# Side-chain replacements in a nanobody designed against GldH

The target was the gliding motility-associated lipoprotein GldH from Morganellaceae.

Target sequence: MNNERIAFIHPYNPDSDEQPLLVFECEELPFIVDFHFKVFMINLKHDEPYYIQSQLFRVTDSNQTEVCDKKGFWMKTEDTQGKPDDIAASIRLSFLKSMFSYEGTYFVRTGILVNNEEIDGNEAYFKVSLVNE

Starting nanobody, numbered sequentially along the chain: QVKLQESGGGLVQPGGSLRLSCASSVPDFSKYNFGWYRQAPGKQRELVAGITNSGNALYADSVKGRFTISRDDAKNTVFLQMNSLTTEDTAVYYCNAVRLGYSRFYFYWGQGTQVTVSS

In silico complex, binder last:
């Protein structure tokens, strides 16, 4: 039984207070930036190899469109509290050189994989809004 | 006042090369993302290349392998090296600077420099 959970995910501005952001405004499209987000996880096991896999999508009328290729990396955590199955962790991730071409609704999805099977996943939605000012 | 000034455009034969420069007076240059855009007569302006504040570059498919964007943060300058030019590359080339404030991306534009590829 797998109790590991992605508790939540949110975008953030690395040059500010790192608080959750819901709407990114822009004056023009397209543009490229590095897109940053945090992933918060609970119930991780001591010394367990996890594969963490993320992808950024844009919501369309008929479905969803990949904004960039899926990215992943291996991680382990260490128990420092005497609770080897109850480890909490947060990580900062980014999609470098993300091209935003459309205003609309986007989401980042992250999954935790063990033995090549996703044991948990979660998503964070946000907006890119074209504004005049 | 933020100012961007492009230079290095001109007339070049097909197969030739040009290097565009974009001198910038933006405060905290290292925090900005930069892009090169072009607009040919009768066409919409299009992104050609971009470089983020982490130094990572992205290119339009039409210029991959021929164009290189770079930045020199010490000189507050962005460059576009254009090789193997064709007549389809003829356009006014613009640089811009983009920075995320709290949650809004702000844009600043140069006046543009003409690139003409003809025999």
């Amino acid at each position: 039984m797998n109790n590991e959970r992605i508790a939540f995910i949110h975008p953030y501005n690395p040059d500010s207070d790192e608080q959750p952001l819901l709407v990114f405004e822009c004056e023009e499209l397209p543009f490229i930036v590095d897109f940053h987000f945090k992933v918060f996880m609970i119930n991780l096991k001591h010394d367990e190899p996890y594969y963490i896999q993320s992808q950024l999508f844009r919501v369309t009328d008929s479905n969803q469109t990949e904004v960039c290729d899926k990215k992943g990396f291996w991680m382990k955590t260490e128990d420092t509290q005497g609770k080897p199955d109850d480890i909490a962790a947060s990580i900062r991730l980014s999609f470098l050189k993300s091209m935003f071409s459309y205003e609309g609704t986007y989401f980042v999805r992250t999954g935790i994989l063990v033995n090549n099977e996703e044991i948990d996943g979660n998503e964070a939605y946000f907006k890119v809004s074209l504004v005049n000012e | 006042q933020v100012k961007l000034q492009e230079s290095g455009g001109g007339l070049v034969q097909p197969g030739g090369s040009l290097r565009l420069s974009c001198a910038s007076s933006v405060p905290d240059f290292s925090k900005y993302n930069f892009g090169w855009y072009r607009q040919a007569p009768g066409k919409q302006r299009e992104l050609v290349a971009g470089i983020t504040n982490s130094g990572n570059a992205l290119y339009a498919d039409s210029v991959k392998g021929r164009f290189t964007i770079s930045r020199d943060d010490a000189k507050n300058t962005v460059f576009l090296q254009m090789n193997s030019l064709t007549t389809e590359d003829t356009a006014v080339y613009y640089c811009n600077a983009v920075r995320l404030g709290y949650s809004r991306f702000y844009f600043y534009w140069g006046q543009g420099t003409q690139v003409t590829v003809s025999s």

All structures and binding effects described here, however plausible, were computed rather than measured.

## 1. Mutant F107Q

In the F107Q mutant, the predicted association with the target was far weaker than in the starting design, which remained the incumbent. In CDR3, F107 had rested against target C26, E27, E28 and F31, with a backbone hydrogen bond to E27. The mutant could not be docked reliably, so its contacts were unknown. A flexible, polar glutamine was probably a poor substitute for a ring covering this partly hydrophobic patch.

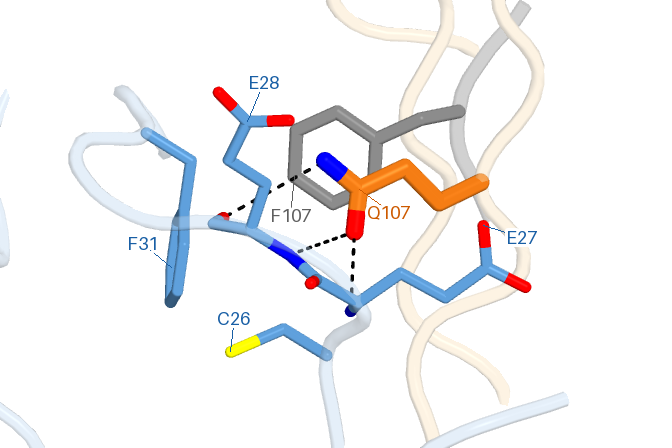
F107Q beside target C26, E27, E28 and F31, with the old side chain in gray, the new one in orange and target residues in blue. These views use one predicted model apiece and draw its polar contacts as dashes; only those that persist from model to model count as bonds in the text.

## 2. Mutant N33S

N33S pushed predicted binding upward, and this mutant became the incumbent. The CDR1 serine touched target V33, as the asparagine had. Elsewhere, binder S54 gained a backbone hydrogen bond to target D34, while binder L58 lost contact with target K97 and binder F107 lost its hydrogen bond to target E27. The smaller side chain may have fitted more easily against the valine, but these mixed changes did not establish a cause.

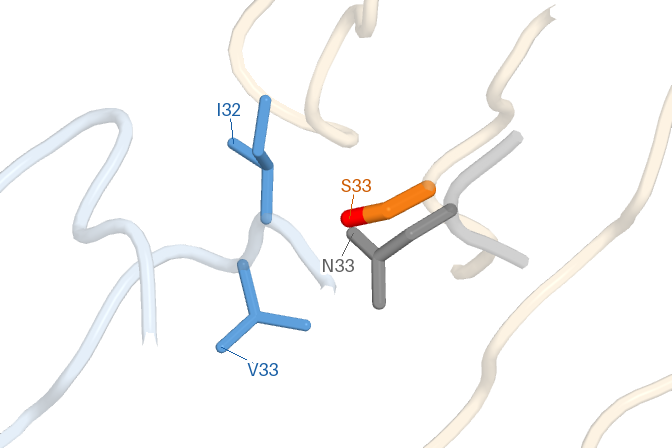
N33S with target I32 and V33.

## 3. Mutant S103N

In simulations of the complex, S103N was predicted to bind about as favorably as the incumbent and was not retained. Both residues at this CDR3 position made a main-chain hydrogen bond with target E25. Asparagine gave up the serine's contact with target L21 but hydrogen-bonded to the backbone of target V23, while binder F107 drew away from target E27. The gains and losses appeared to cancel.

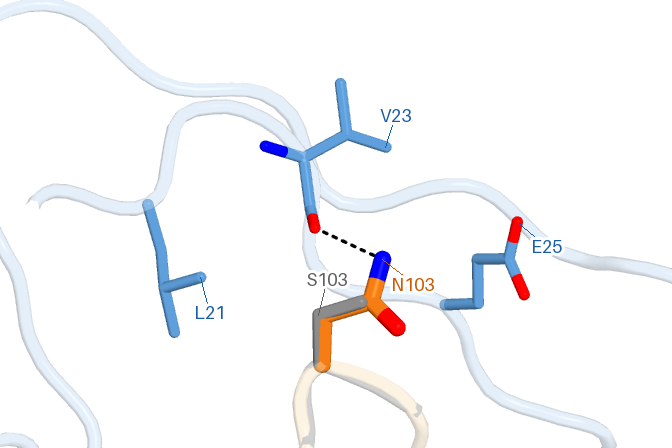
S103N with target L21, V23 and E25.

## 4. Mutant F105Y

The F105Y mutant was predicted to bind more avidly than the incumbent and succeeded it, carrying N33S forward. Like phenylalanine, the CDR3 tyrosine lay against target F24, C26, F31 and V33 and paired with the backbone of target E25. The aromatic ring that suited this hydrophobic surface was thus preserved. No hydrogen bond from the added hydroxyl to the target was seen, and although binder L58 regained contact with target K97, the improvement had no clear explanation.

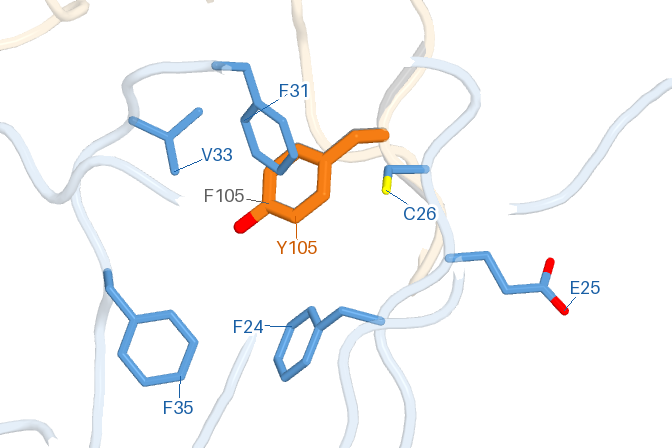
F105Y with target F24, E25, C26, F31, V33 and F35.

## 5. Mutant V98L

With V98L, the modelled association was about as strong as in the incumbent, which stayed in place. The CDR3 valine had only grazed target V33, whereas the longer leucine settled against both V33 and F31. Framework residues R45 and L47 also gained contacts, but binder S33 lost its own with target V33. The added hydrophobic bulk may have redistributed the packing more than it improved it.

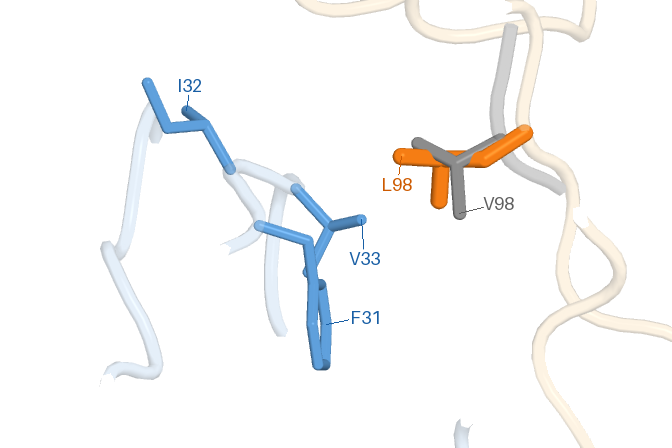
V98L with target F31, I32 and V33.

## 6. Mutant L58I

L58I moved predicted binding downward and was discarded. In CDR2, leucine had spanned target I32, K97 and M99, but isoleucine reached only I32. Branching next to the backbone may have made it an awkward fit. A new hydrogen bond from binder S33 to the backbone of target I32, and a salt bridge from binder R45 to target E28, evidently did not compensate.

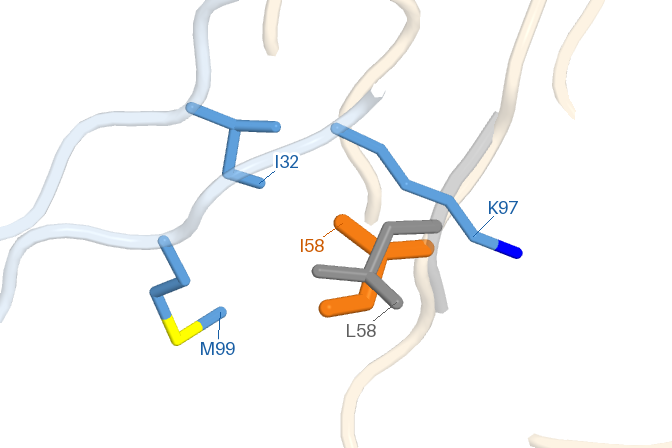
L58I with target I32, K97 and M99.

## 7. Mutant Y102W

The Y102W complex was computed to form less favorably than that of the incumbent, so tyrosine was kept. This CDR3 residue had nestled against target S16, D17 and L21 and hydrogen-bonded to D17. Tryptophan preserved only the backbone hydrogen bond to target N13. Its larger ring, lacking a hydroxyl, seemed poorly matched to this acidic target loop.

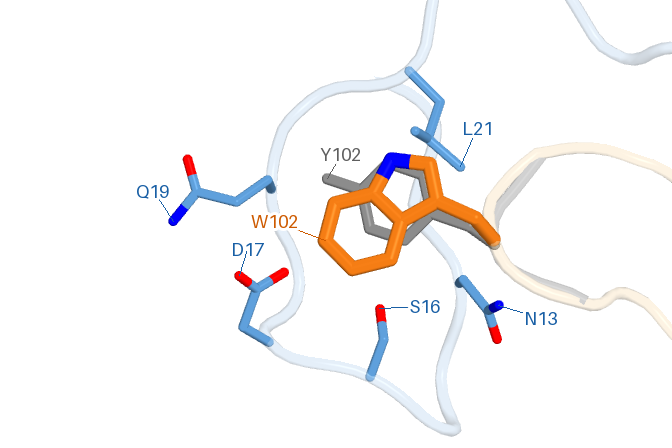
Y102W with target N13, S16, D17, Q19 and L21.

## 8. Mutant S54D

The S54D mutant was expected to bind far less avidly than the incumbent and was rejected. In CDR2, S54 had hydrogen-bonded to target D34 through both its side chain and its backbone. Aspartate lost these bonds and placed a negative charge close to D34. Exchanging a hydrogen-bond donor for a repelling carboxylate was the likely source of the large penalty.

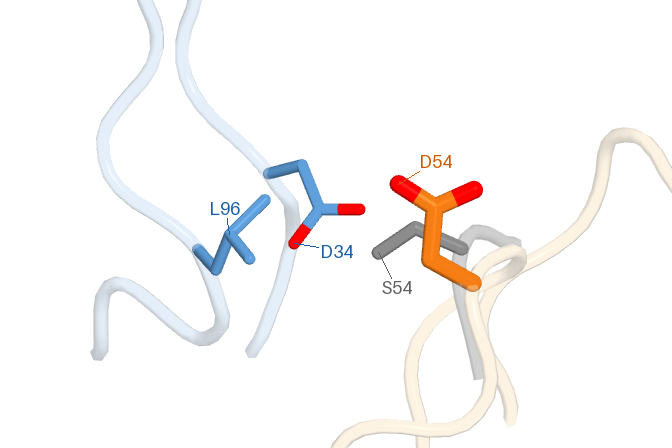
S54D with target D34 and L96.

## 9. Mutant N56Q

In the N56Q mutant, computed binding was essentially as strong as in the incumbent, and the replacement was not adopted. Both CDR2 amides leaned on target L96 and K97. The extra methylene brought no new partner, suggesting that this position tolerated a little more length without benefiting from it.

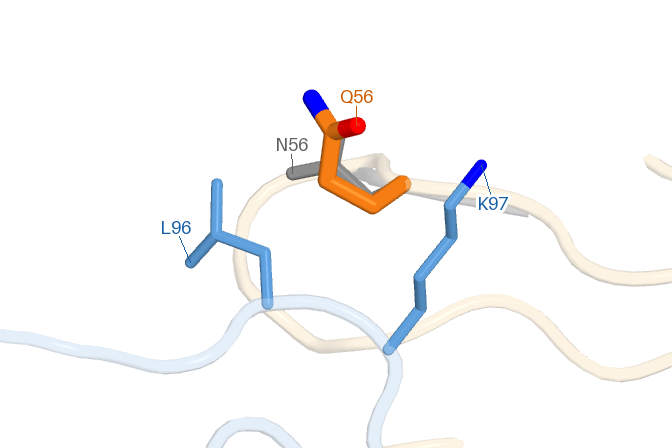
N56Q with target L96 and K97.

## 10. Mutant F107N

F107N drove predicted binding sharply downward, leaving the incumbent unchanged. As with glutamine, no trustworthy arrangement of the complex emerged once the ring adjoining target C26, E27, E28 and F31 was removed. The similar result with a shorter amide supported the inference that this site needed a large nonpolar surface.

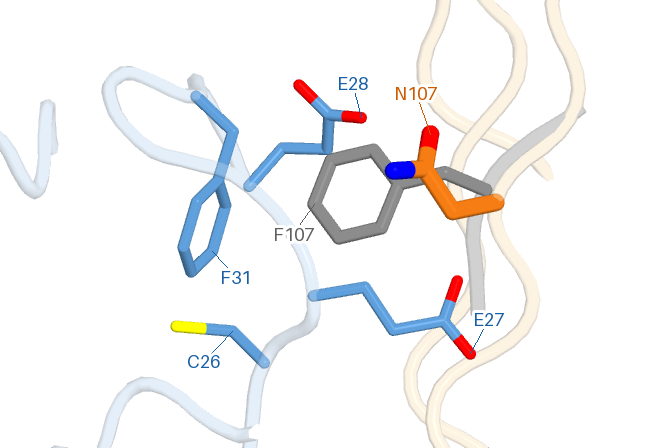
F107N, with the mutant overlaid on the earlier design's pose, beside target C26, E27, E28 and F31.

## 11. Mutant S103Y

In simulations, S103Y was predicted to bind less favorably than the incumbent and was set aside. Tyrosine kept the main-chain bond with target E25 and also lay against that residue, but lost the serine's contact with target L21. Unlike asparagine, it offered no hydrogen bond to target V23 in exchange. The ring may have been too bulky for the space beside the target strand.

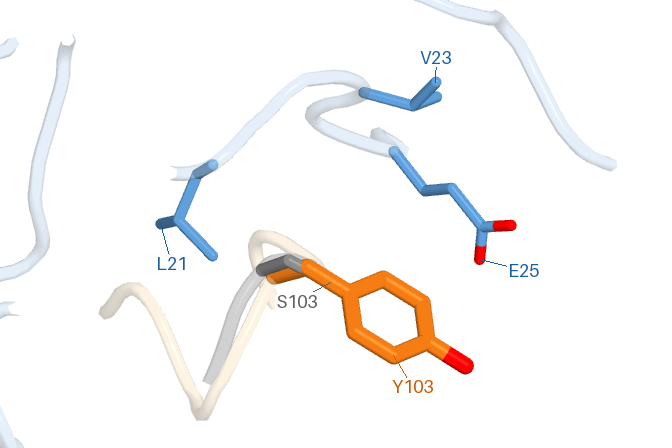
S103Y with target L21, V23 and E25.

## 12. Mutant S103L

The S103L mutant was predicted to bind much less avidly than the incumbent and was dropped. Leucine kept the main-chain bond with target E25 but lost contact with L21. The neighboring binder Y102 lost its hydrogen bond to target N13 and its contact with S16, although binder L100 gained a backbone bond to N13. A wholly nonpolar side chain apparently unsettled this part of CDR3, where small polar residues had fared better.

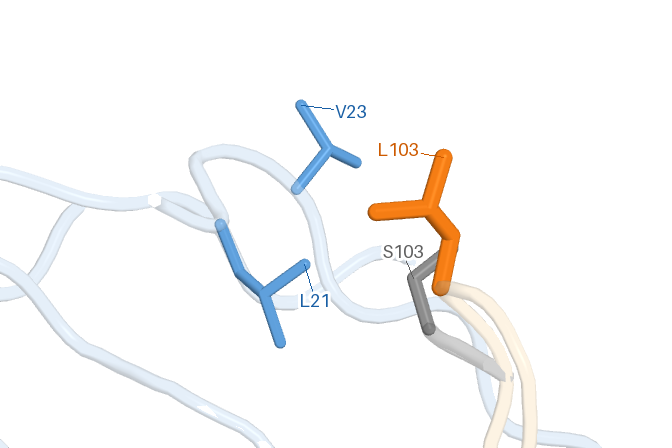
S103L with target L21 and V23.

## 13. Mutant L58G

In the L58G mutant, the predicted association was stronger than in the incumbent, and the replacement joined N33S and F105Y. Glycine merely brushed target I32 and K97 and no longer reached M99. The framework engaged more closely: binder Y37 met target E28, binder R45 formed a salt bridge with it, and binder L47 touched target P30. Meanwhile, binder K31, S33 and S54 each lost some contact.

Removing the side chain may have let the nanobody settle differently, although the R45 and L47 contacts had also appeared in mutants that brought no gain. The result suggested that the cost of L58I had arisen from its shape more than from lost contact with target K97 and M99.

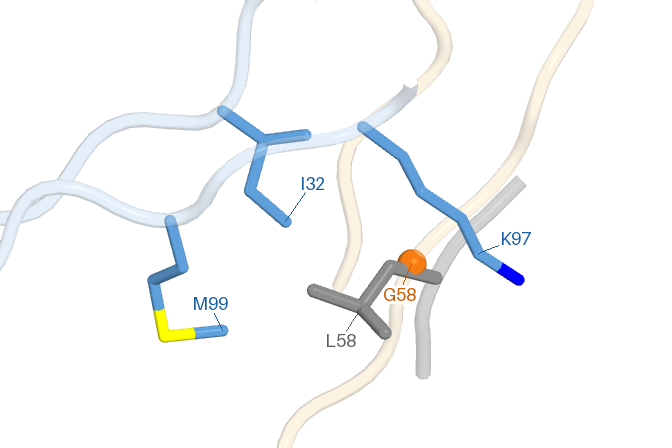
L58G with target I32, K97 and M99.

## 14. Mutant S103N

Made on the new incumbent, S103N left predicted binding about where it was, and serine was kept. Asparagine again traded contact with target L21 for a hydrogen bond to the backbone of V23, while preserving the bond with E25. Binder R104 reached target V131, but binder Y37 lost contact with target E28 and binder Y102 lost its hydrogen bond to target D17. The exchange thus appeared neutral in both backgrounds.

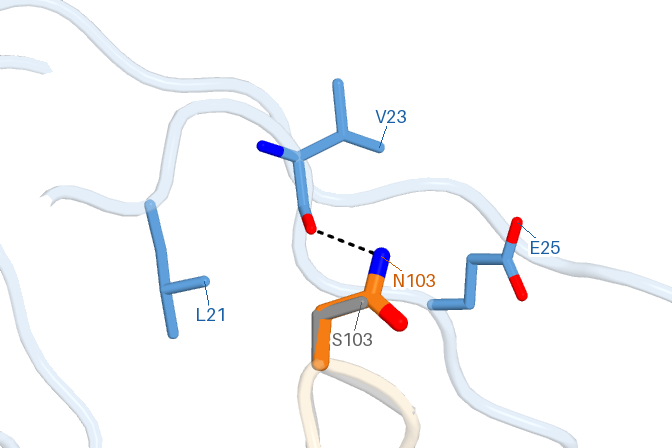
S103N with target L21, V23 and E25.

## 15. Mutant Y106H

In the simulated complex, Y106H was computed to bind about as favorably as the incumbent and was not carried forward. The CDR3 tyrosine had scarcely met target E27, whereas histidine hydrogen-bonded to it. The adjacent binder F107, however, lost contact with target C26. That loss, or competition from water for the new bond, may have offset any benefit.

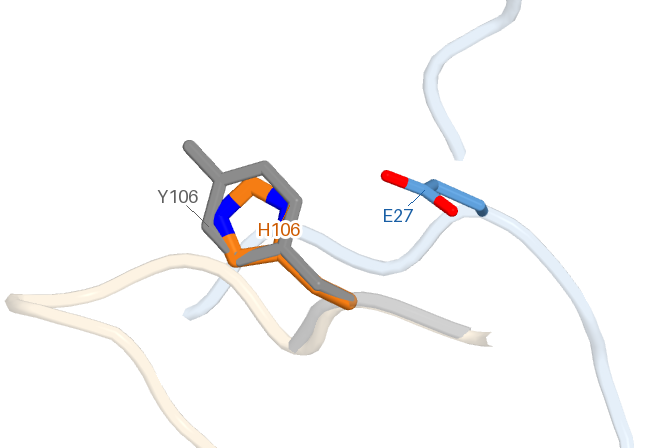
Y106H with target E27.

## What the predictions favored

The best design overall was N33S+L58G+F105Y. It had a confidently modelled interface and was predicted to bind far better than the starting nanobody.

Final sequence: QVKLQESGGGLVQPGGSLRLSCASSVPDFSKYSFGWYRQAPGKQRELVAGITNSGNAGYADSVKGRFTISRDDAKNTVFLQMNSLTTEDTAVYYCNAVRLGYSRYYFYWGQGTQVTVSS

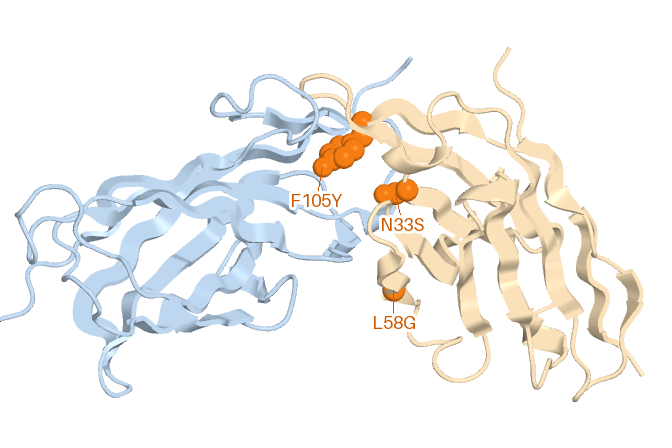
The final complex, with the target in pale blue, the binder in pale orange and the side chains that differ from the start as orange spheres.

CDR3 carried much of the modelled interface, pairing with the backbone of target E25 and covering the hydrophobic surface of target F24, C26, F31 and V33. The predictions favored aromatic residues there, with tyrosine at binder position 105 and phenylalanine at 107. They also favored tyrosine at binder 102, beside target D17, and a small polar residue, serine or asparagine, at 103.

In the other loops, the preferred binder residues were small: serine at 33, glycine at 58 and, at 54, a serine able to hydrogen-bond to target D34. Binder K31, R45 and R104 formed salt bridges with the acidic target residues D15, E28, and E27 and E133, respectively, although these binder positions were never varied. The replacements tried at binder 56, 98 and 106 made little difference.

The predictions weighed most heavily against amides at binder 107, a negative charge at 54 and leucine at 103. They also disfavored tyrosine at 103, tryptophan at 102 and isoleucine at 58.